# Fitting a nanobody to a helix-and-strand surface of thioredoxin

This site on bacterial thioredoxin posed a mixed chemical problem. Hydrophobic side chains from a helix and a neighbouring strand lay among lysines, glutamates and an arginine, so a binder had to cover an oily patch while accommodating the charges around it.

Target sequence: MTNEGEKEFPKSFNRLIKESDKPVLVDFFATWCKPCNAVSPTIKKLAKEYKGRILTIKIDIDVKRHVQSRYHVISVPTIMLFWKGEELLRISGAQSYEHYKEQIELHLPKE

Starting nanobody: EVQLVESGGGLVQAGGSLRLSCVASGITFGDYATAWYRQPPGNERDWVATIYPSLTDYADSVKGRFTVSRDNAKNTLYLQMNSLEPEDTATYYCWDFLDPIWGQGTLVTVSS

A model of the two together, with the target as the first chain:
């Protein structure tokens, strides 16, 4: 069914969310999801812009099912921001760069 | 365009060591999360290790034997594999969590 490596990665991801020295922006996607593919350049632009302030990662929900289930990701794309183990932001659906950036800035913890 | 090219695989006897390399272009490893995965023959890909900017993590089956590292000047991710066992036989892939595409991988065969 699932292999040991796949079960162990959710533990590493949970540790990252709790222990990261920077907020973590997660793009939950699937390879079959056309809106995910369309928004990917936007997510990469944000990742580059926030280098050193936010760690950005993308998680394939079909590969990381325990992570998808743990964080209740029902649709893709879903973009979430985490800090100190807490969900600060959840945006469902592909959005404009400006919308993502505005929401991130509103919820980003103070320096 | 991001490209990831794995190398360093080969045939090795149990107890031996290999060092895998993954050279990236189009992305800078040091600022992002990168990982090693492996696919044993006839099985799904397994997570092996991840290096984040501020921490590293390993699958329990490889802890103490494998070490992930990176050289930002060469934009290269490494996997040092020691005390290899036949169960480590797999095609090894590097992975970038920002540009999630798979390369060809590098085959490691550990004979008993």
């Amino acid at each position: 069914m699932t292999n040991e490596g796949e079960k162990e990665f959710p533990k590493s991801f949970n540790r990252l969310i709790k222990e990261s020295d920077k907020p973590v922006l997660v793009d939950f996607f699937a390879t079959w999801c056309k809106p995910c593919n369309a928004v990917s350049p936007t997510i990469k632009k944000l990742a580059k812009e926030y280098k050193g302030r936010i760690l950005t990662i993308k998680i394939d929900i079909d590969v990381k099912r325990h992570v998808q289930s743990r964080y209740h990701v029902i649709s893709v794309p879903t973009i979430m921001l985490f800090w100190k183990g807490e969900e600060l932001l959840r945006i469902s659906g592909a959005q404009s760069y400006e919308h993502y950036k505005e929401q991130i800035e509103l919820h980003l913890p103070k320096e | 365009e991001v490209q990831l090219v794995e190398s360093g695989g080969g045939l090795v006897q149990a107890g031996g060591s290999l060092r895998l390399s993954c050279v990236a272009s189009g992305i800078t490893f040091g600022d992002y999360a990168t990982a090693w995965y492996r696919q044993p023959p006839g099985n799904e890909r397994d997570w092996v290790a991840t290096i984040y900017p501020s921490l590293t993590d390993y699958a329990d089956s490889v802890k103490g034997r494998f070490t992930v590292s990176r050289d930002n000047a060469k934009n290269t991710l490494y996997l040092q594999m020691n005390s290899l066992e036949p169960e480590d036989t797999a095609t090894y892939y590097c992975w970038d969590f920002l540009d999630p595409i798979w390369g060809q991988g590098t085959l490691v065969t550990v004979s008993s």

All structures and outcomes here were computed predictions of the interface, not laboratory measurements. Residues are numbered sequentially along each chain, without an antibody numbering scheme. Each mutant was made from, and compared with, the working design, meaning the best one so far.

## The loops over the strand and helices

The binder bearing Phe97→Tyr/Pro100→Gln was predicted to outperform the starting design. In CDR3, Tyr97 kept the packing on target Phe9 and Ile57 and the backbone hydrogen bond to target Lys58, but lost target Ile59. Gln100 lay against target Phe29 and Lys58, as proline had, and added a hydrogen bond to that lysine's backbone. The added bond may have helped, though neither substitution was tested alone. Both were carried forward.

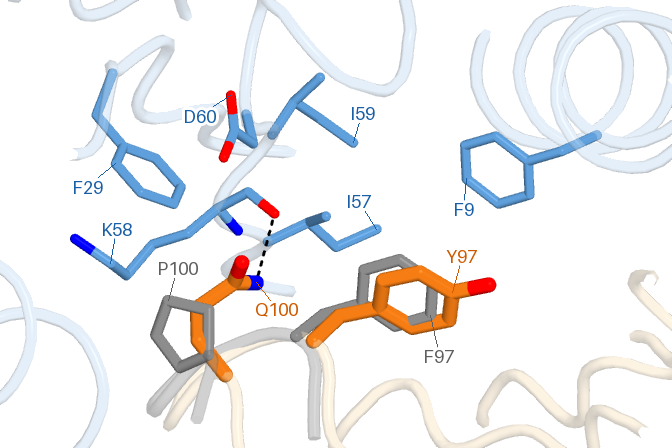
Phe97→Tyr/Pro100→Gln near target Phe9, Phe29, Ile57 and Lys58, with old side chains gray, new ones orange and target residues blue. Dashes in these pictures mark polar contacts in a single prediction; the text counts only contacts that most of the models share.

For Tyr52→Trp, in CDR2, the predicted consequence for complex formation was a gain. Tyrosine had hydrogen-bonded to target Ser12 and touched Leu16 and Ile57. Tryptophan did the same and also reached target Phe9 and Phe13. Its larger ring probably filled the hydrophobic patch better while still offering a hydrogen-bond donor. It joined the working design.

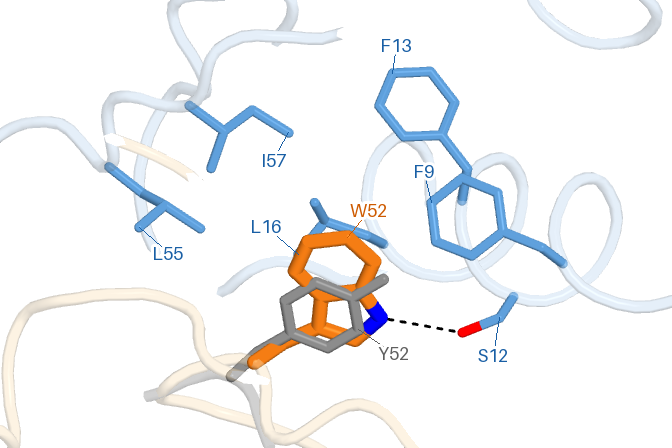
Tyr52→Trp among target Phe9, Ser12, Phe13, Leu16 and Ile57.

All told, the Tyr32→His/Asp99→Glu mutant was expected to bind more strongly. In CDR1, Tyr32 had only grazed the target, and histidine made no lasting contact. Glu99 preserved the salt bridge to target Lys44. Binder Asp31 traded its salt bridge with target Lys51 for a hydrogen bond to the backbone of target Gly52. These contacts did not clearly explain the gain, but both substitutions were kept.

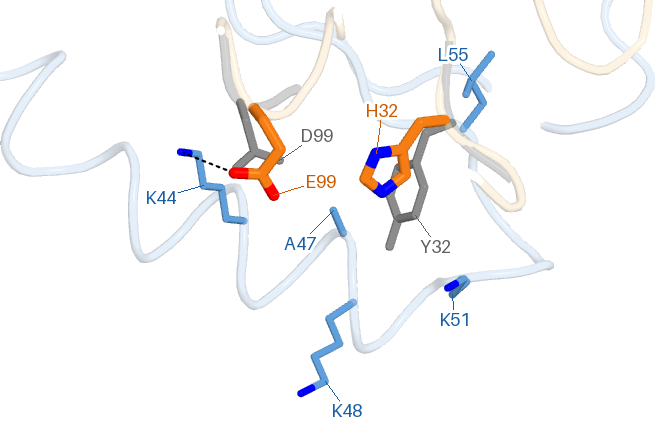
Tyr32→His/Asp99→Glu near target Lys44, Lys51 and Leu55.

## The flanks of the hydrophobic patch

The modelled interaction suffered greatly with Asp57→Tyr. This CDR2 aspartate had hydrogen-bonded to target Ser12 and formed a salt bridge with Arg15. Tyrosine instead met target Leu16 and Glu19, the binder shifted, and its framework Asp46 lost contact with target Asn3 and Gly5. A bulky, neutral ring apparently could not replace the small carboxylate.

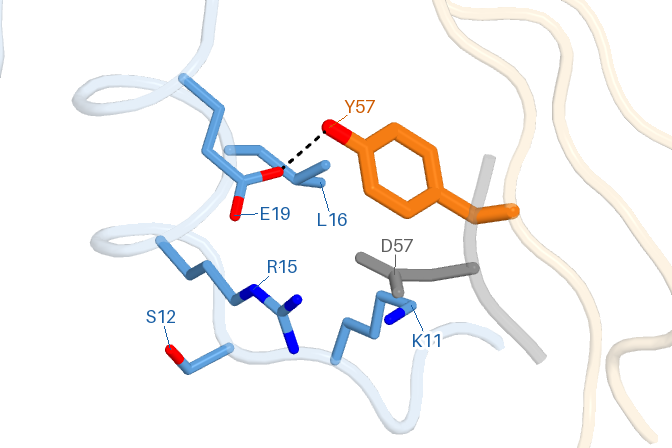
Asp57→Tyr beside target Ser12, Arg15, Leu16 and Glu19.

Put simply, Ser54→Pro/Leu98→Glu was predicted to make the binder stick far less tightly. Ser54 had rested on target Asp21, and Leu98 on target Lys44, Ala47 and Thr56. No reliable pose emerged for the mutant. Proline may have strained CDR2, or glutamate may have put a charge where nonpolar packing was needed.

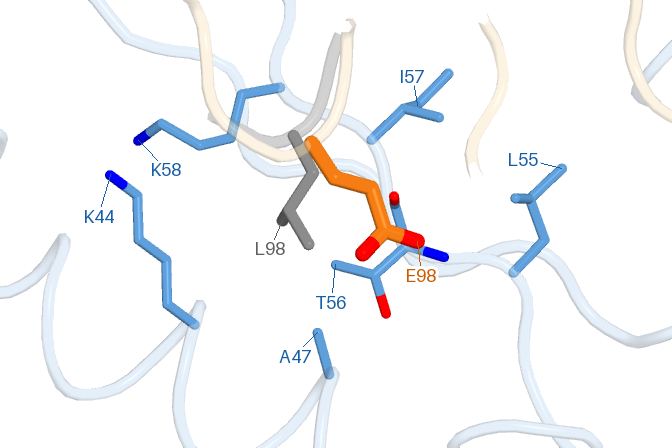
Leu98→Glu laid onto the working design's pose, near target Lys44, Ala47 and Thr56.

The binder bearing Trp52→Tyr/Leu98→Ser fell far below the working design in the predictions. It too lacked a convincing pose, having shrunk side chains in both CDR2 and CDR3. Earlier designs had docked with Tyr52, which suggested that losing leucine's packing contributed.

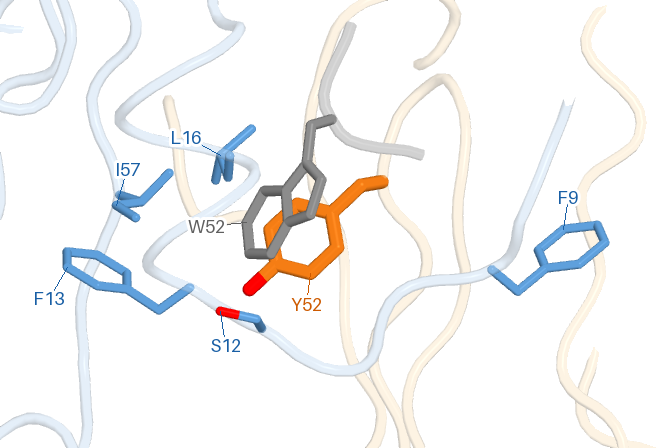
Trp52→Tyr with target Phe9, Ser12, Phe13, Leu16 and Ile57.

## The aromatic positions

For Trp52→Tyr/Glu99→Asp, the computed effect on complex formation was a loss. Tyrosine held the hydrogen bond to target Ser12 but gave up Phe9 and Phe13, while the shorter Asp99 only brushed target Lys44. Aspartate had formed that salt bridge in earlier designs, so its reach seemed to depend on context.

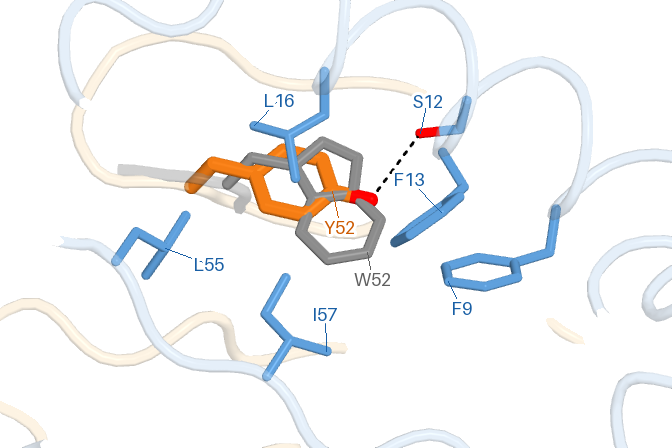
Trp52→Tyr beside target Phe9, Ser12, Phe13 and Leu16.

Overall, the Ala59→Arg/Tyr97→Trp mutant was predicted to bind about as well as the working design. At the end of CDR2, arginine packed on target Glu4 and Gly5, where alanine had made little contact. Trp97 retained tyrosine's interactions and added target Ile59 and Lys64. The extra contact brought no evident benefit, and the pair was not adopted.

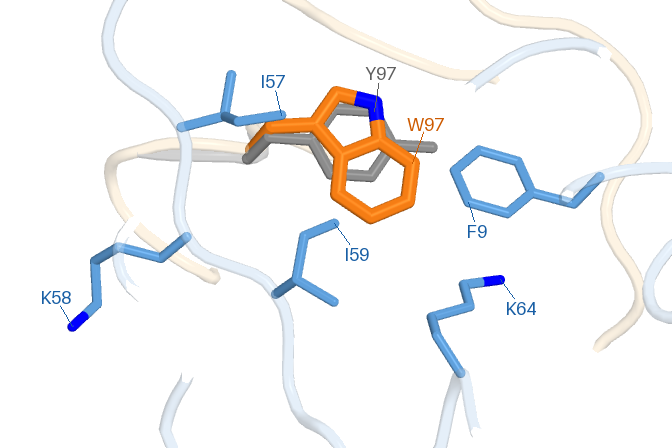
Tyr97→Trp among target Phe9, Ile57, Lys58, Ile59 and Lys64.

With Ala33→Met/Trp52→Lys, the predicted interaction weakened sharply. In CDR1, methionine reached target Leu16 and Ile57, improving on alanine's faint contact. Lys52, however, retained only target Leu16. A flexible, charged chain was probably a poor replacement for a broad ring on this hydrophobic surface.

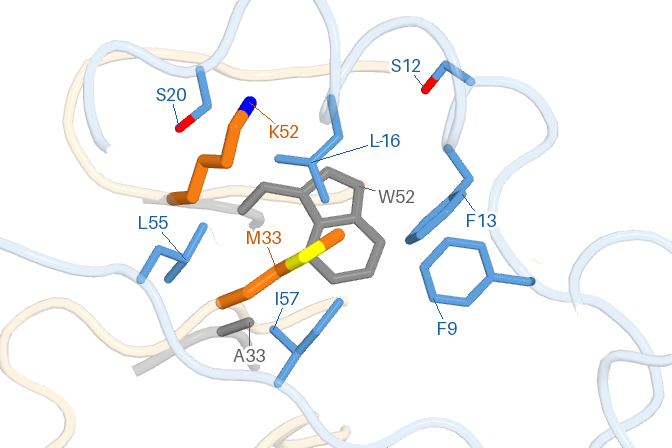
Ala33→Met/Trp52→Lys near target Phe9, Phe13, Leu16 and Ile57.

## CDR2 along the Arg15 helix

Leu55→Val was expected to loosen the binder's grip considerably. Leucine had lain across target Arg15 and Leu16, whereas valine touched Leu16 and Glu19. Binder Asp46 also lost target Asn3 and Gly5. The shorter, β-branched side chain seemingly could not cover the arginine and may have altered how the binder sat.

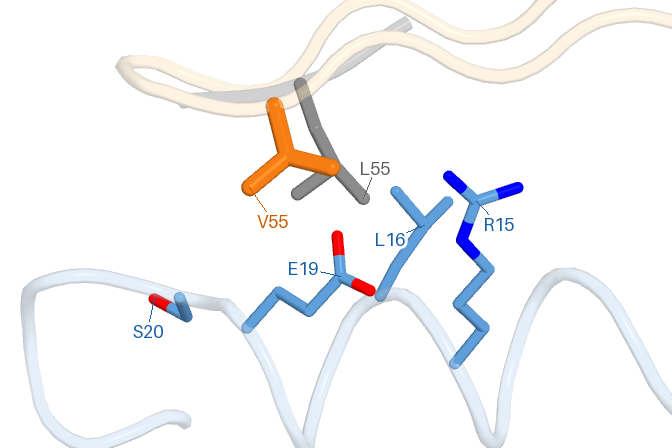
Leu55→Val against target Arg15, Leu16 and Glu19.

The binder bearing Asp57→Glu was predicted to underperform the working design by a wide margin. Glutamate kept the same interactions with target Ser12 and Arg15, so local contacts did not explain the result. Binder Asp46 again lost target Asn3 and Gly5, hinting that one extra methylene disturbed the fit farther away.

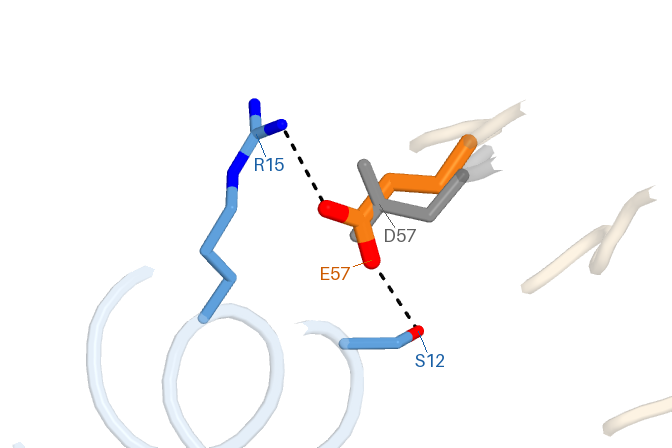
Asp57→Glu beside target Ser12 and Arg15.

For His32→Arg/Leu55→Lys, the modelled consequence was a large loss. Neither residue at position 32 steadily touched the target. Lys55 formed a salt bridge with target Glu19, but gave up leucine's packing and brought a positive charge close to target Arg15. Those costs plausibly outweighed the new ion pair.

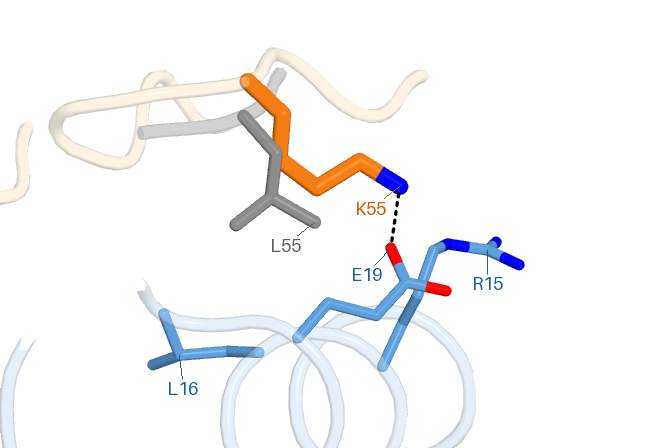
Leu55→Lys near target Arg15, Leu16 and Glu19.

## Contacts across the loops

Taken together, Tyr97→Gly/Glu99→Leu gave far weaker predicted binding. The mutant had no dependable pose. Glycine removed the ring that had packed on target Phe9 and Ile57, and leucine removed the charge paired with target Lys44. Either could have been responsible.

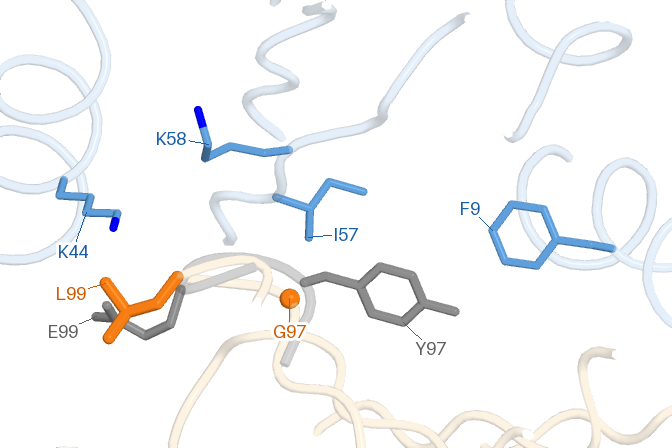
Tyr97→Gly/Glu99→Leu laid onto the working design's pose, near target Phe9, Lys44, Ile57 and Lys58.

The computed interaction suffered badly with Ala33→His/Thr56→Gln. Ala33 had sat just at the edge of target Leu55 and Ile57, while binder Thr56 had hydrogen-bonded to target Arg15 through its own backbone. Crowding or a changed loop shape was possible, but without a trustworthy pose the cause remained unclear.

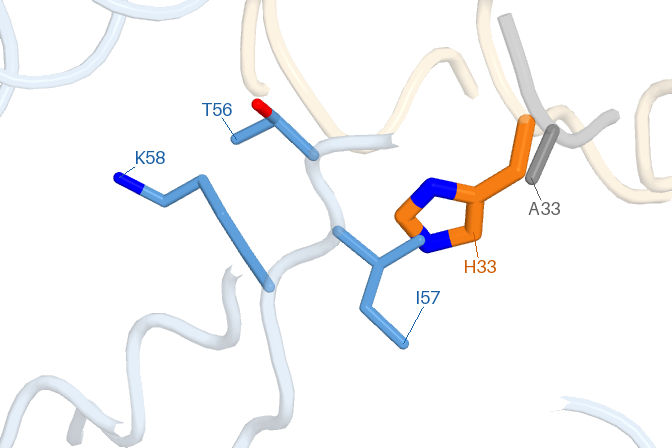
Ala33→His near target Thr56, Ile57 and Lys58.

In short, Asp57→Pro was predicted to make the binder hold much less tightly. Proline still touched target Ser12 but lost both the hydrogen bond to it and the salt bridge with target Arg15. Alongside the tyrosine and glutamate results, this suggested that both aspartate's charge and its length mattered.

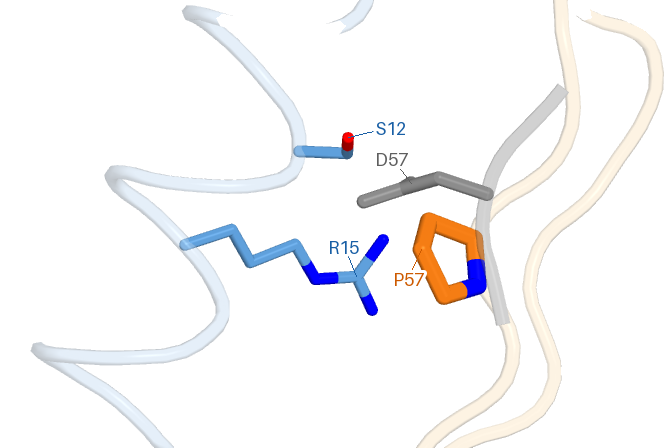
Asp57→Pro beside target Ser12 and Arg15.

The binder bearing Trp52→Phe/Leu55→Lys was predicted to trail the working design by a long way. Phenylalanine, with no side-chain donor for target Ser12, kept only target Leu16. Lys55 again paired with target Glu19 while sitting near the like-charged Arg15. Both substitutions sacrificed packing, and their effects could not be separated.

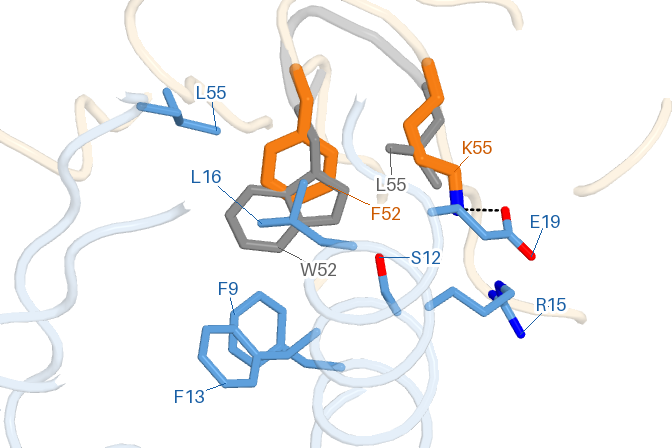
Trp52→Phe/Leu55→Lys among target Phe9, Ser12, Phe13, Arg15, Leu16 and Glu19.

For Trp52→Gly, the predicted effect on complex formation was a severe loss. Glycine made no sustained contact with the target, and binder Asp46 lost its contacts with target Asn3 and Glu6. This single substitution supported the inference that tryptophan anchored the interface.

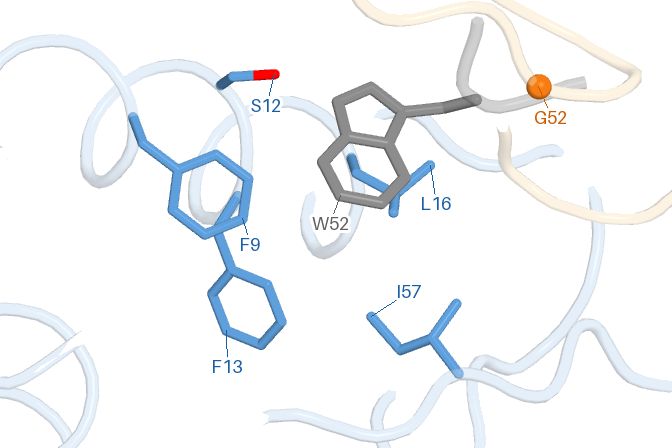
Trp52→Gly near target Phe9, Ser12, Phe13, Leu16 and Ile57.

## What this target wants from a binder

The best design combined Tyr32→His/Tyr52→Trp/Phe97→Tyr/Asp99→Glu/Pro100→Gln. Its interface was modelled with confidence, and it was predicted to far outperform the start.

Final nanobody: EVQLVESGGGLVQAGGSLRLSCVASGITFGDHATAWYRQPPGNERDWVATIWPSLTDYADSVKGRFTVSRDNAKNTLYLQMNSLEPEDTATYYCWDYLEQIWGQGTLVTVSS

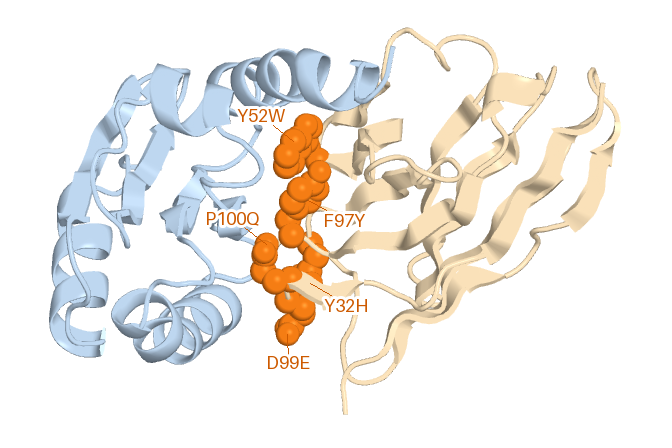
The final complex, with the target pale blue, the binder pale orange and side chains that differ from the start as orange spheres.

The predictions favored tryptophan at binder position 52, covering target Phe9, Phe13, Leu16 and Ile57 while hydrogen-bonding to Ser12. Nearby, they favored leucine at binder position 55, across target Arg15 and Leu16, and specifically aspartate at 57, facing target Ser12 and Arg15.

In CDR3, the favored arrangement was an aromatic at 97, leucine at 98, glutamate at 99 for target Lys44, and glutamine at 100 for the target's Lys58 backbone, although these preferences came from paired substitutions. Framework Asp46 and Trp47, never varied, held the target's N-terminal region.

The predictions argued against smaller side chains at binder position 52, valine or lysine at 55, polar replacements for Leu98, and even a conservative change to Asp57. A new salt bridge or added contact did not by itself make a better design.